The site on this target, a DUF3006 domain-containing protein, posed a mixed chemical problem. Aromatic and aliphatic side chains on its helices lay near acidic groups on its strands and loops, so a nanobody had to cover nonpolar surface while accommodating charge. All structures and outcomes here were computed from a model's assessment of the interface, and none was measured.

Target sequence: MKSYMTIDRIEGKFAICELEFISTEQSAEVDYWERDTEMIDVPTAMLKDPEQGDVFMVEHEKETLYRIYGKDNEEKRRRIEALKAIMG

Starting nanobody: QVQLQESGGGLVQAGGSLRLSCAASGTIRIILFGGWYRQAPGKERELVASILVDGRIKYADSVKGRFTISRDNAKNTVYLQMNSLKPEDTAVYYCAVRVLYPGSDSLTRLYWGQGTQVTVSS

Predicted complex (target, then binder):
């Protein structure tokens, strides 16, 4: 499935990532802070300029990544705006 | 960077009450999302209740009217008051949170507690 994956932090040669188990097509039905996720370690060499908070679009089955499409800066922006809205 | 400590579980007779507490420690500016989940043997984990920083609350249908989620921001603690307990409420209860780190615009991963057993006898 195609899903979002966010960078929680960088530790050495690995990005510690939160992988969403809901497709990008269904993601509007569930607020992102409530989505089902699993943590995975991804070599930073597989990511373009990964930083904490970055949102990537990926293709996966369970915890196995098949493809990394790259950063989705518009989704990152939408998430920042959603946070600002609930922070008041 | 965030640790959760659950407390308040135990053995209780049907109709009784328990209050679960989830204290978050570590590098925390604020808890944005707090949730209580439960998992009974042989069942999938389910969301029981959640509370968002703006005060929005959600409950599973099976606990509405019996359970109340709340939080204390000064203590970085999320609570679950469980009243009118039934044997089907027997499960391990897990606290989970998402926080905002100081100086960050990004929501963290979901942090999980180790779980606390709630057993409701008939």
């Amino acid at each position: 499935m195609k899903s979002y994956m966010t960078i929680d932090r960088i530790e050495g040669k690995f990005a510690i990532c939160e992988l969403e188990f809901i497709s990008t097509e269904q993601s509007a039905e569930v607020d992102y802070w409530e989505r089902d996720t699993e943590m995975i370690d991804v070599p930073t060499a597989m990511l373009k300029d990964p930083e904490q908070g970055d949102v990537f679009m990926v293709e996966h089955e369970k915890e196995t990544l098949y493809r990394i499409y790259g950063k989705d800066n518009e989704e990152k922006r939408r998430r920042i705006e959603a946070l600002k809205a609930i922070m008041g | 960077q965030v640790q959760l400590q659950e407390s308040g579980g135990g053995l209780v007779q049907a109709g009784g009450s328990l209050r679960l507490s989830c204290a978050a420690s570590g590098t925390i500016r604020i808890i944005l999302f707090g949730g209580w989940y439960r998992q009974a043997p042989g069942k999938e984990r389910e969301l029981v209740a959640s509370i968002l920083v703006d005060g929005r609350i959600k409950y599973a249908d099976s606990v509405k009217g019996r359970f109340t989620i709340s939080r204390d921001n000064a203590k970085n603690t999320v609570y679950l008051q469980m009243n009118s307990l039934k044997p089907e409420d027997t499960a391990v209860y897990y606290c989970a949170v998402r926080v905002l780190y100081p100086g960050s615009d990004s929501l963290t991963r979901l942090y999980w507690g180790q779980g606390t057993q709630v057993t409701v006898s008939s």

Numbering ran sequentially along each chain, without an antibody scheme. Every mutation was in the nanobody, and each variant was compared with the parent sequence, the best design up to that point.

## Variant 1

Ile30→Asn, Arg56→Val and Arg98→Ile together made predicted binding far weaker. In CDR3, Arg98 had formed a salt bridge with target Glu18 and lain against target Trp33, hydrogen bonding to its backbone. Ile30 (CDR1) and Arg56 (CDR2) had only grazed the target. The variant could not be placed reliably, and no single mutation could be blamed.

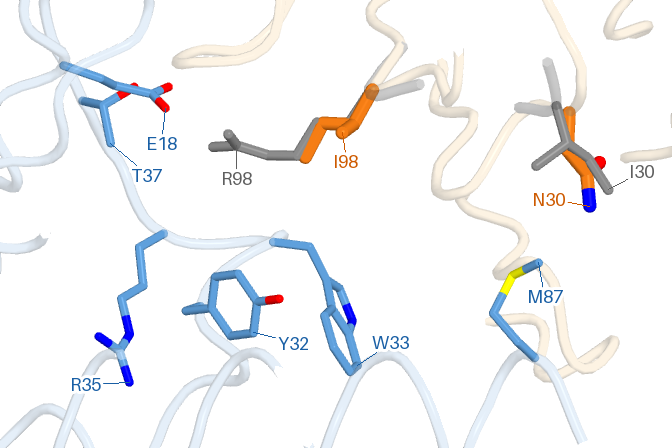
Arg98→Ile and Ile30→Asn, overlaid on the parent pose near target Glu18, Trp33 and Met87, with old side chains gray, new ones orange and target residues blue. In every panel, a dashed line is a polar contact in that particular model; some don't hold up in repeat predictions, and the text doesn't count them.

## Variant 2

Arg98→Asn alone was inferior by the score and left the pose uncertain. Short, neutral asparagine probably could neither replace the ion pair with target Glu18 nor cover target Trp33.

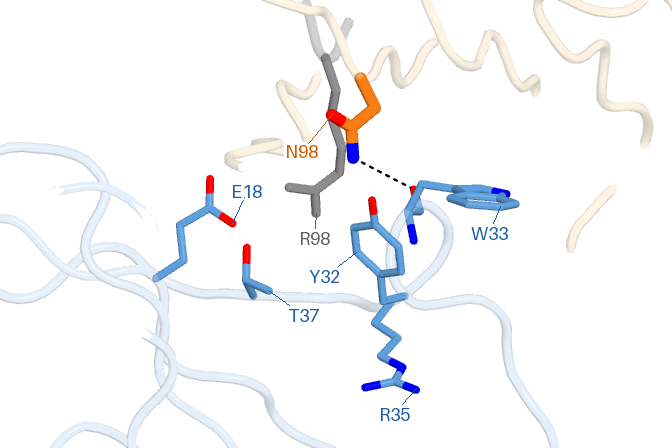
Arg98→Asn near target Glu18, Tyr32 and Trp33.

## Variant 3

With Arg98→Trp, predicted binding was essentially unchanged, and the parent sequence was kept. The pose shifted, and tryptophan exchanged arginine's polar bonds for contact with target Tyr32, Trp33, Leu83 and Ile86. Broad nonpolar burial apparently could compensate for the salt bridge.

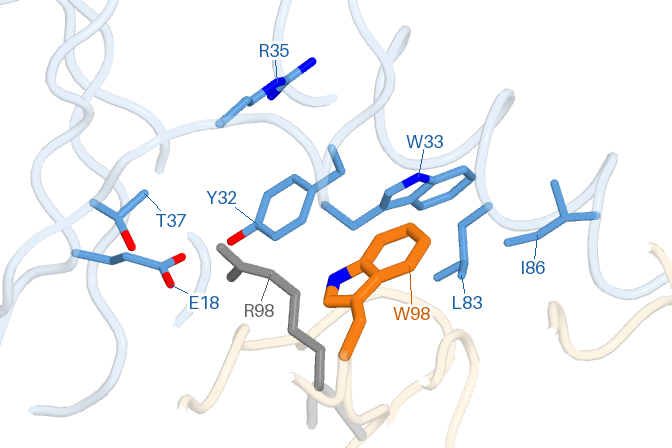
Arg98→Trp among target Glu18, Tyr32, Trp33, Leu83 and Ile86.

## Variant 4

The modelled interface deteriorated sharply with Asp54→Ser, Thr108→Asp and Arg109→Tyr, and no dependable pose emerged. Asp54 (CDR2) had rested on target Ile86. In CDR3, Arg109 had touched target Met39 and made a backbone hydrogen bond to target Asp8, while Thr108 lay near target Asp8 and Glu18. Adding negative charge there may have been unfavorable, although the mutations were not separated.

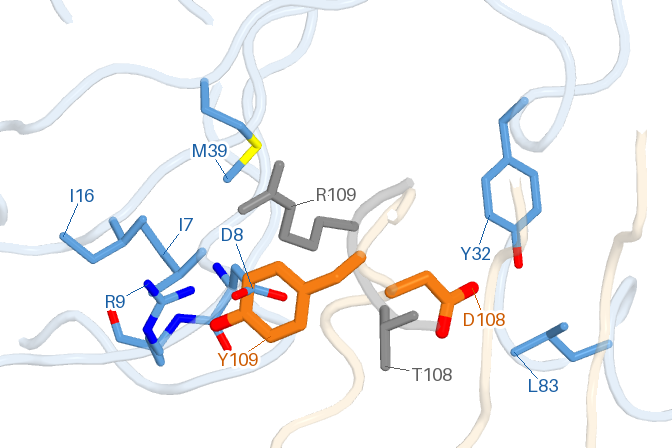
Arg109→Tyr and Thr108→Asp, overlaid on the parent pose near target Asp8, Arg9 and Met39.

## Variant 5

Asp105→Ala, in CDR3, made no appreciable difference by the score and was not retained. Aspartate had only brushed target Leu83, and alanine was similarly peripheral to target Ile80 and Leu83.

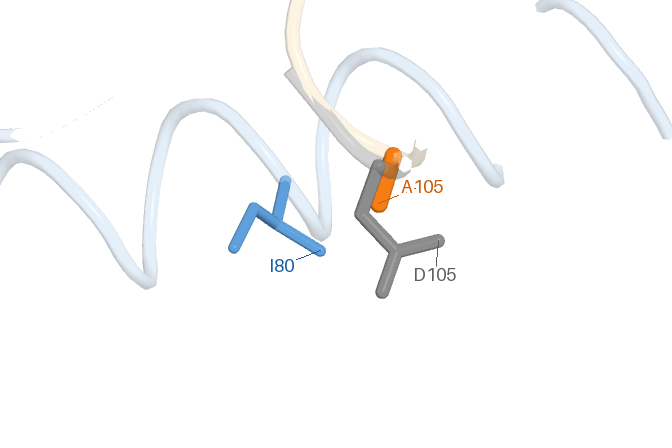
Asp105→Ala beside target Ile80.

## Variant 6

Combining Leu52→Gln, Thr108→Ile and Arg109→Asp gave much weaker predicted binding, without a trustworthy pose. Leu52 (CDR2) had covered target Trp33 and Ile86, a nonpolar surface less suited to an amide. Aspartate at 109 might have suited target Arg9 but repelled target Asp8. Individual effects remained unresolved.

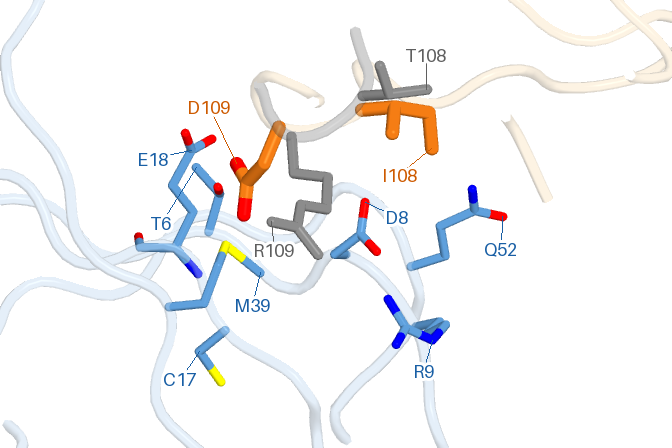
Arg109→Asp and Thr108→Ile, overlaid on the parent pose near target Asp8, Arg9 and Glu18.

## Variant 7

Leu107→Lys, in CDR3, strengthened predicted binding and entered the parent sequence. Leucine had sat against target Tyr32, Trp33 and Leu83, whereas lysine hydrogen bonded to target Gln52. Nanobody Tyr101 gained a hydrogen bond to target Asp8, Arg109 traded its backbone bond to that residue for a salt bridge, and Ser106 reached target Ile80. The benefit may have come from this wider rearrangement of the loop.

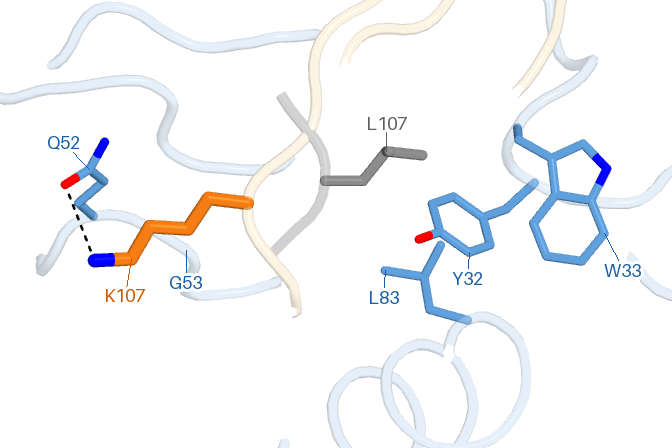
Leu107→Lys with target Tyr32, Trp33, Gln52 and Leu83.

## Variant 8

Predicted binding weakened with Arg109→Gly. The salt bridge to target Asp8 and the contact with target Met39 disappeared, as did hydrogen bonds from nanobody Arg98, Tyr101 and Leu110. New salt bridges elsewhere did not compensate. Arginine thus seemed useful despite the nearby positive charge of target Arg9.

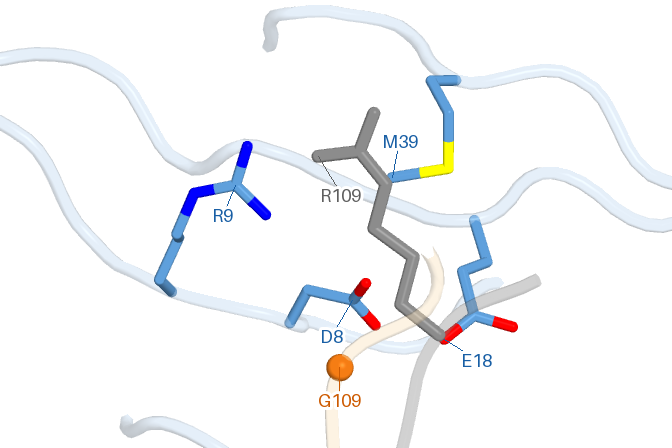
Arg109→Gly near target Asp8, Arg9 and Met39.

## Variant 9

Arg98→Leu was markedly inferior by the score, and its placement was unreliable. Hydrophobicity alone evidently did not suffice. Leucine offered neither arginine's charge for target Glu18 nor tryptophan's broad face for target Trp33.

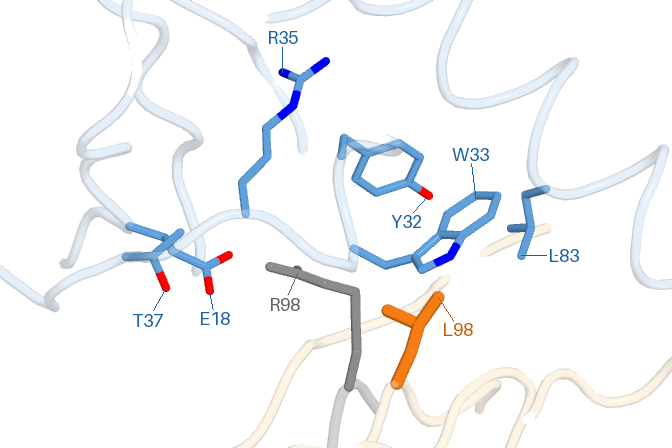
Arg98→Leu near target Glu18, Tyr32 and Trp33.

## Variant 10

Leu32→Glu, Tyr101→Pro and Thr108→Asn caused the modelled interface to deteriorate severely, leaving no credible pose. Glutamate put a charge where CDR1 had met target Leu83 and Met87, proline removed the hydrogen bond donor for target Asp8, and asparagine replaced a lightly engaged threonine. Any of these could have contributed.

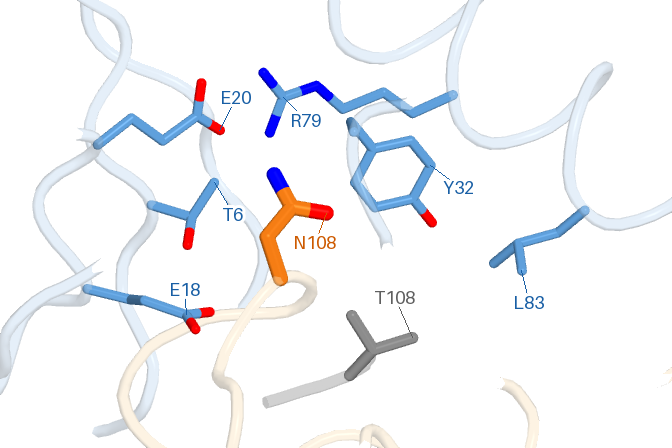
Thr108→Asn, overlaid on the parent pose near target Glu18, Tyr32 and Leu83.

## Variant 11

Thr108→Gln yielded weaker predicted binding. Threonine had only skimmed target Glu18, Tyr32 and Leu83, whereas glutamine lay against target Tyr32 and hydrogen bonded to it. However, nanobody Leu32 lost target Met87, suggesting that the longer side chain disturbed packing elsewhere.

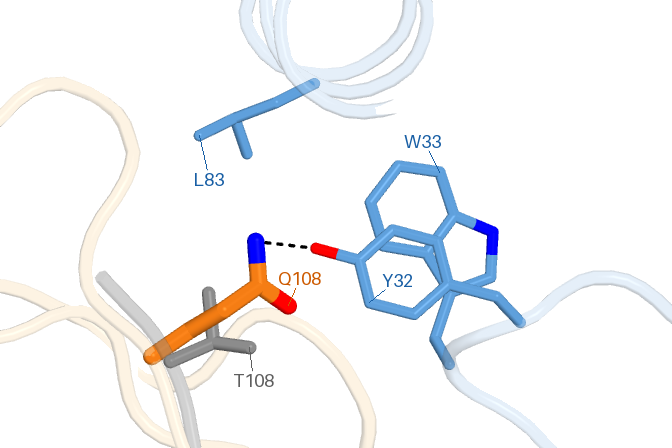
Thr108→Gln beside target Tyr32, Trp33 and Leu83.

## Variant 12

Ser106→Thr, in CDR3, was inferior by the score. Both residues contacted target Ile80, but nanobody Tyr101 lost its hydrogen bond to target Asp8. Branching near the backbone may have altered the loop, although the local contacts offered little explanation.

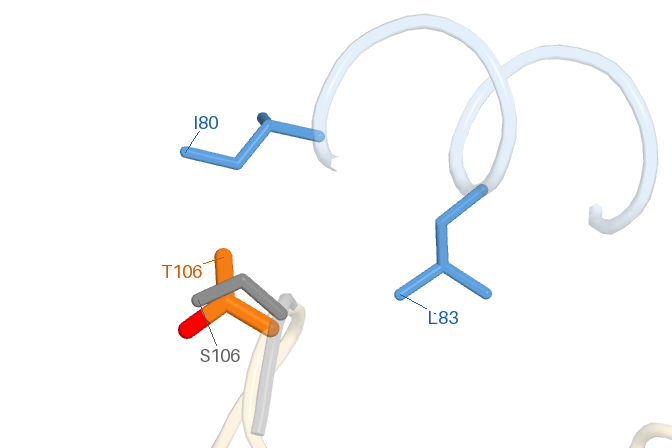
Ser106→Thr beside target Ile80 and Leu83.

## Variant 13

With Thr108→Met, predicted binding was much weaker. Methionine reached target Tyr32 and Leu83, but nanobody Leu32 and Leu100 both lost target Met87. As with glutamine, added length seemed to cost packing against that helix, though the contacts did not fully explain so large a decline.

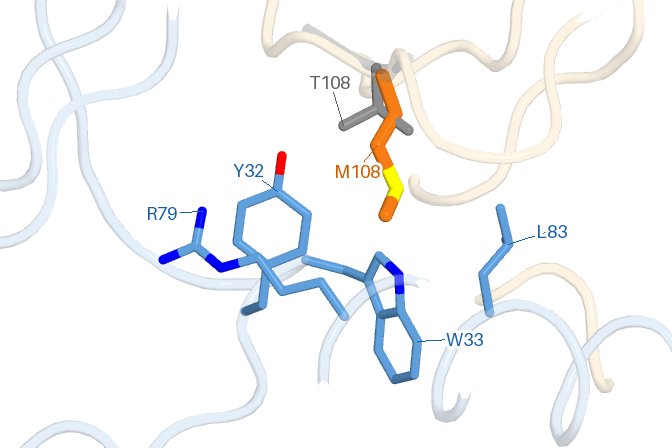
Thr108→Met among target Tyr32, Trp33 and Leu83.

## Variant 14

Phe33→Tyr, Ser106→Tyr and Leu110→Arg improved the modelled interface, and all were carried forward. In CDR1, Tyr33 kept phenylalanine's contacts with target Trp33 and Glu34. Tyr106 extended beyond target Ile80 to Leu83 and Lys84. Arg110, in CDR3, retained the backbone hydrogen bond to target Glu18 and added bonds to the backbone of target Glu34 and Arg35. Wider helix coverage and new hydrogen bond donors were both plausible causes, but neither was tested alone.

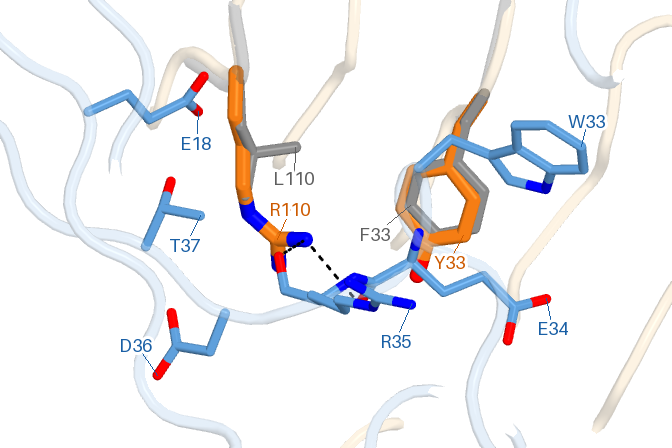
Leu110→Arg and Phe33→Tyr near target Glu18, Trp33, Glu34 and Arg35.

## Variant 15

Ile30→Leu, Asp54→Ser and Arg98→Asp were together far inferior by the score, and the pose could not be determined. Ile30 had been marginal to target Met87, and Asp54 had met target Ile86. Reversing the charge opposite target Glu18 was a likely liability, though it was not isolated.

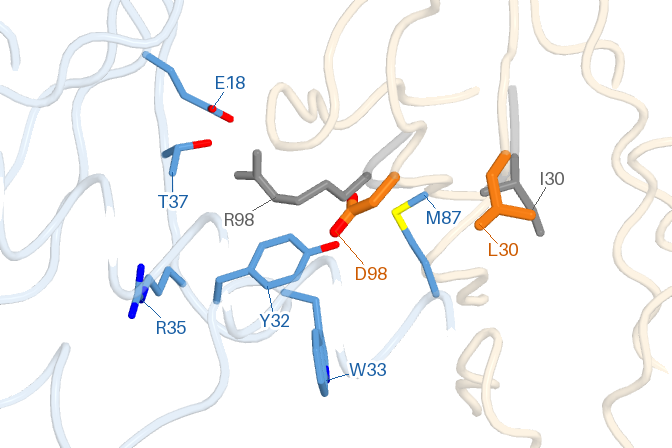
Arg98→Asp and Ile30→Leu near target Glu18, Trp33 and Met87.

## Variant 16

The reversion Lys107→Leu gave stronger predicted binding and was adopted. Lysine had by then formed a salt bridge and a backbone-directed hydrogen bond with target Asp8. Leucine gave these up and stayed against target Gln52, away from its original aromatic partners. Nanobody Tyr101 regained target Asp8, which it had lost in variant 14, and Ile30 settled against target Met87. The preference at 107 therefore appeared to depend on the surrounding residues.

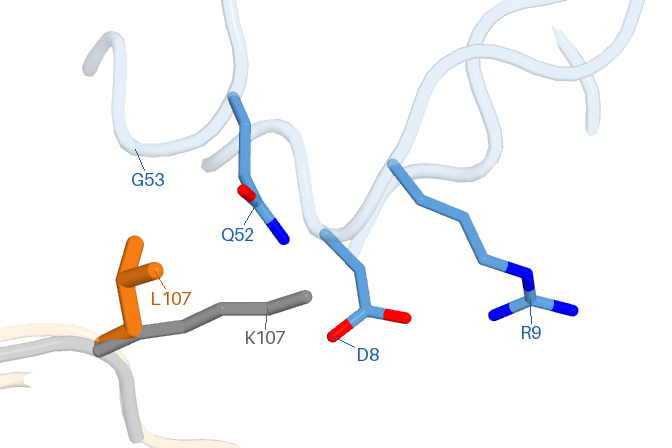
Lys107→Leu near target Asp8, Arg9 and Gln52.

## Final design and requirements of the site

Variant 16 was the best design overall, with a confidently modelled interface and far stronger predicted binding than the start. It differed from the start only by Phe33→Tyr, Ser106→Tyr and Leu110→Arg.

Final nanobody: QVQLQESGGGLVQAGGSLRLSCAASGTIRIILYGGWYRQAPGKERELVASILVDGRIKYADSVKGRFTISRDNAKNTVYLQMNSLKPEDTAVYYCAVRVLYPGSDYLTRRYWGQGTQVTVSS

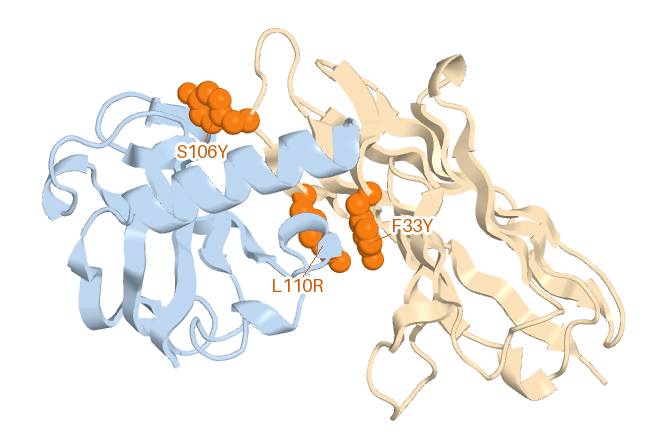
The final complex, with the target pale blue, the nanobody pale orange and side chains that differ from the start as orange spheres.

The predictions favored nonpolar cover for the target's helices. Nanobody Ile30, Leu32, Leu52 and Val53 covered target Met87, Leu83, Trp33 and Ile86 between them, while aromatic residues at 33 and 106 met target Trp33 and Ile80, respectively. Leucine was preferred at 107, beside target Gln52, in the final background.

They also favored cations and hydrogen bond donors opposite the acidic groups. Nanobody Arg98 paired with target Glu18, and Arg109 and Tyr101 with target Asp8, while Arg110 bound the target backbone. Nanobody Arg45, Arg56 and Lys58 added salt bridges to target Asp36, Asp31 and Glu34. Position 98 called for a large side chain, either arginine or, in the starting background, tryptophan, and compact threonine suited 108.

Predicted binding suffered with asparagine or leucine at 98, glycine at 109, threonine at 106, and longer side chains at 108. Acidic residues facing the target's acidic or nonpolar patches also appeared worth avoiding, although they were introduced only in combination with other mutations.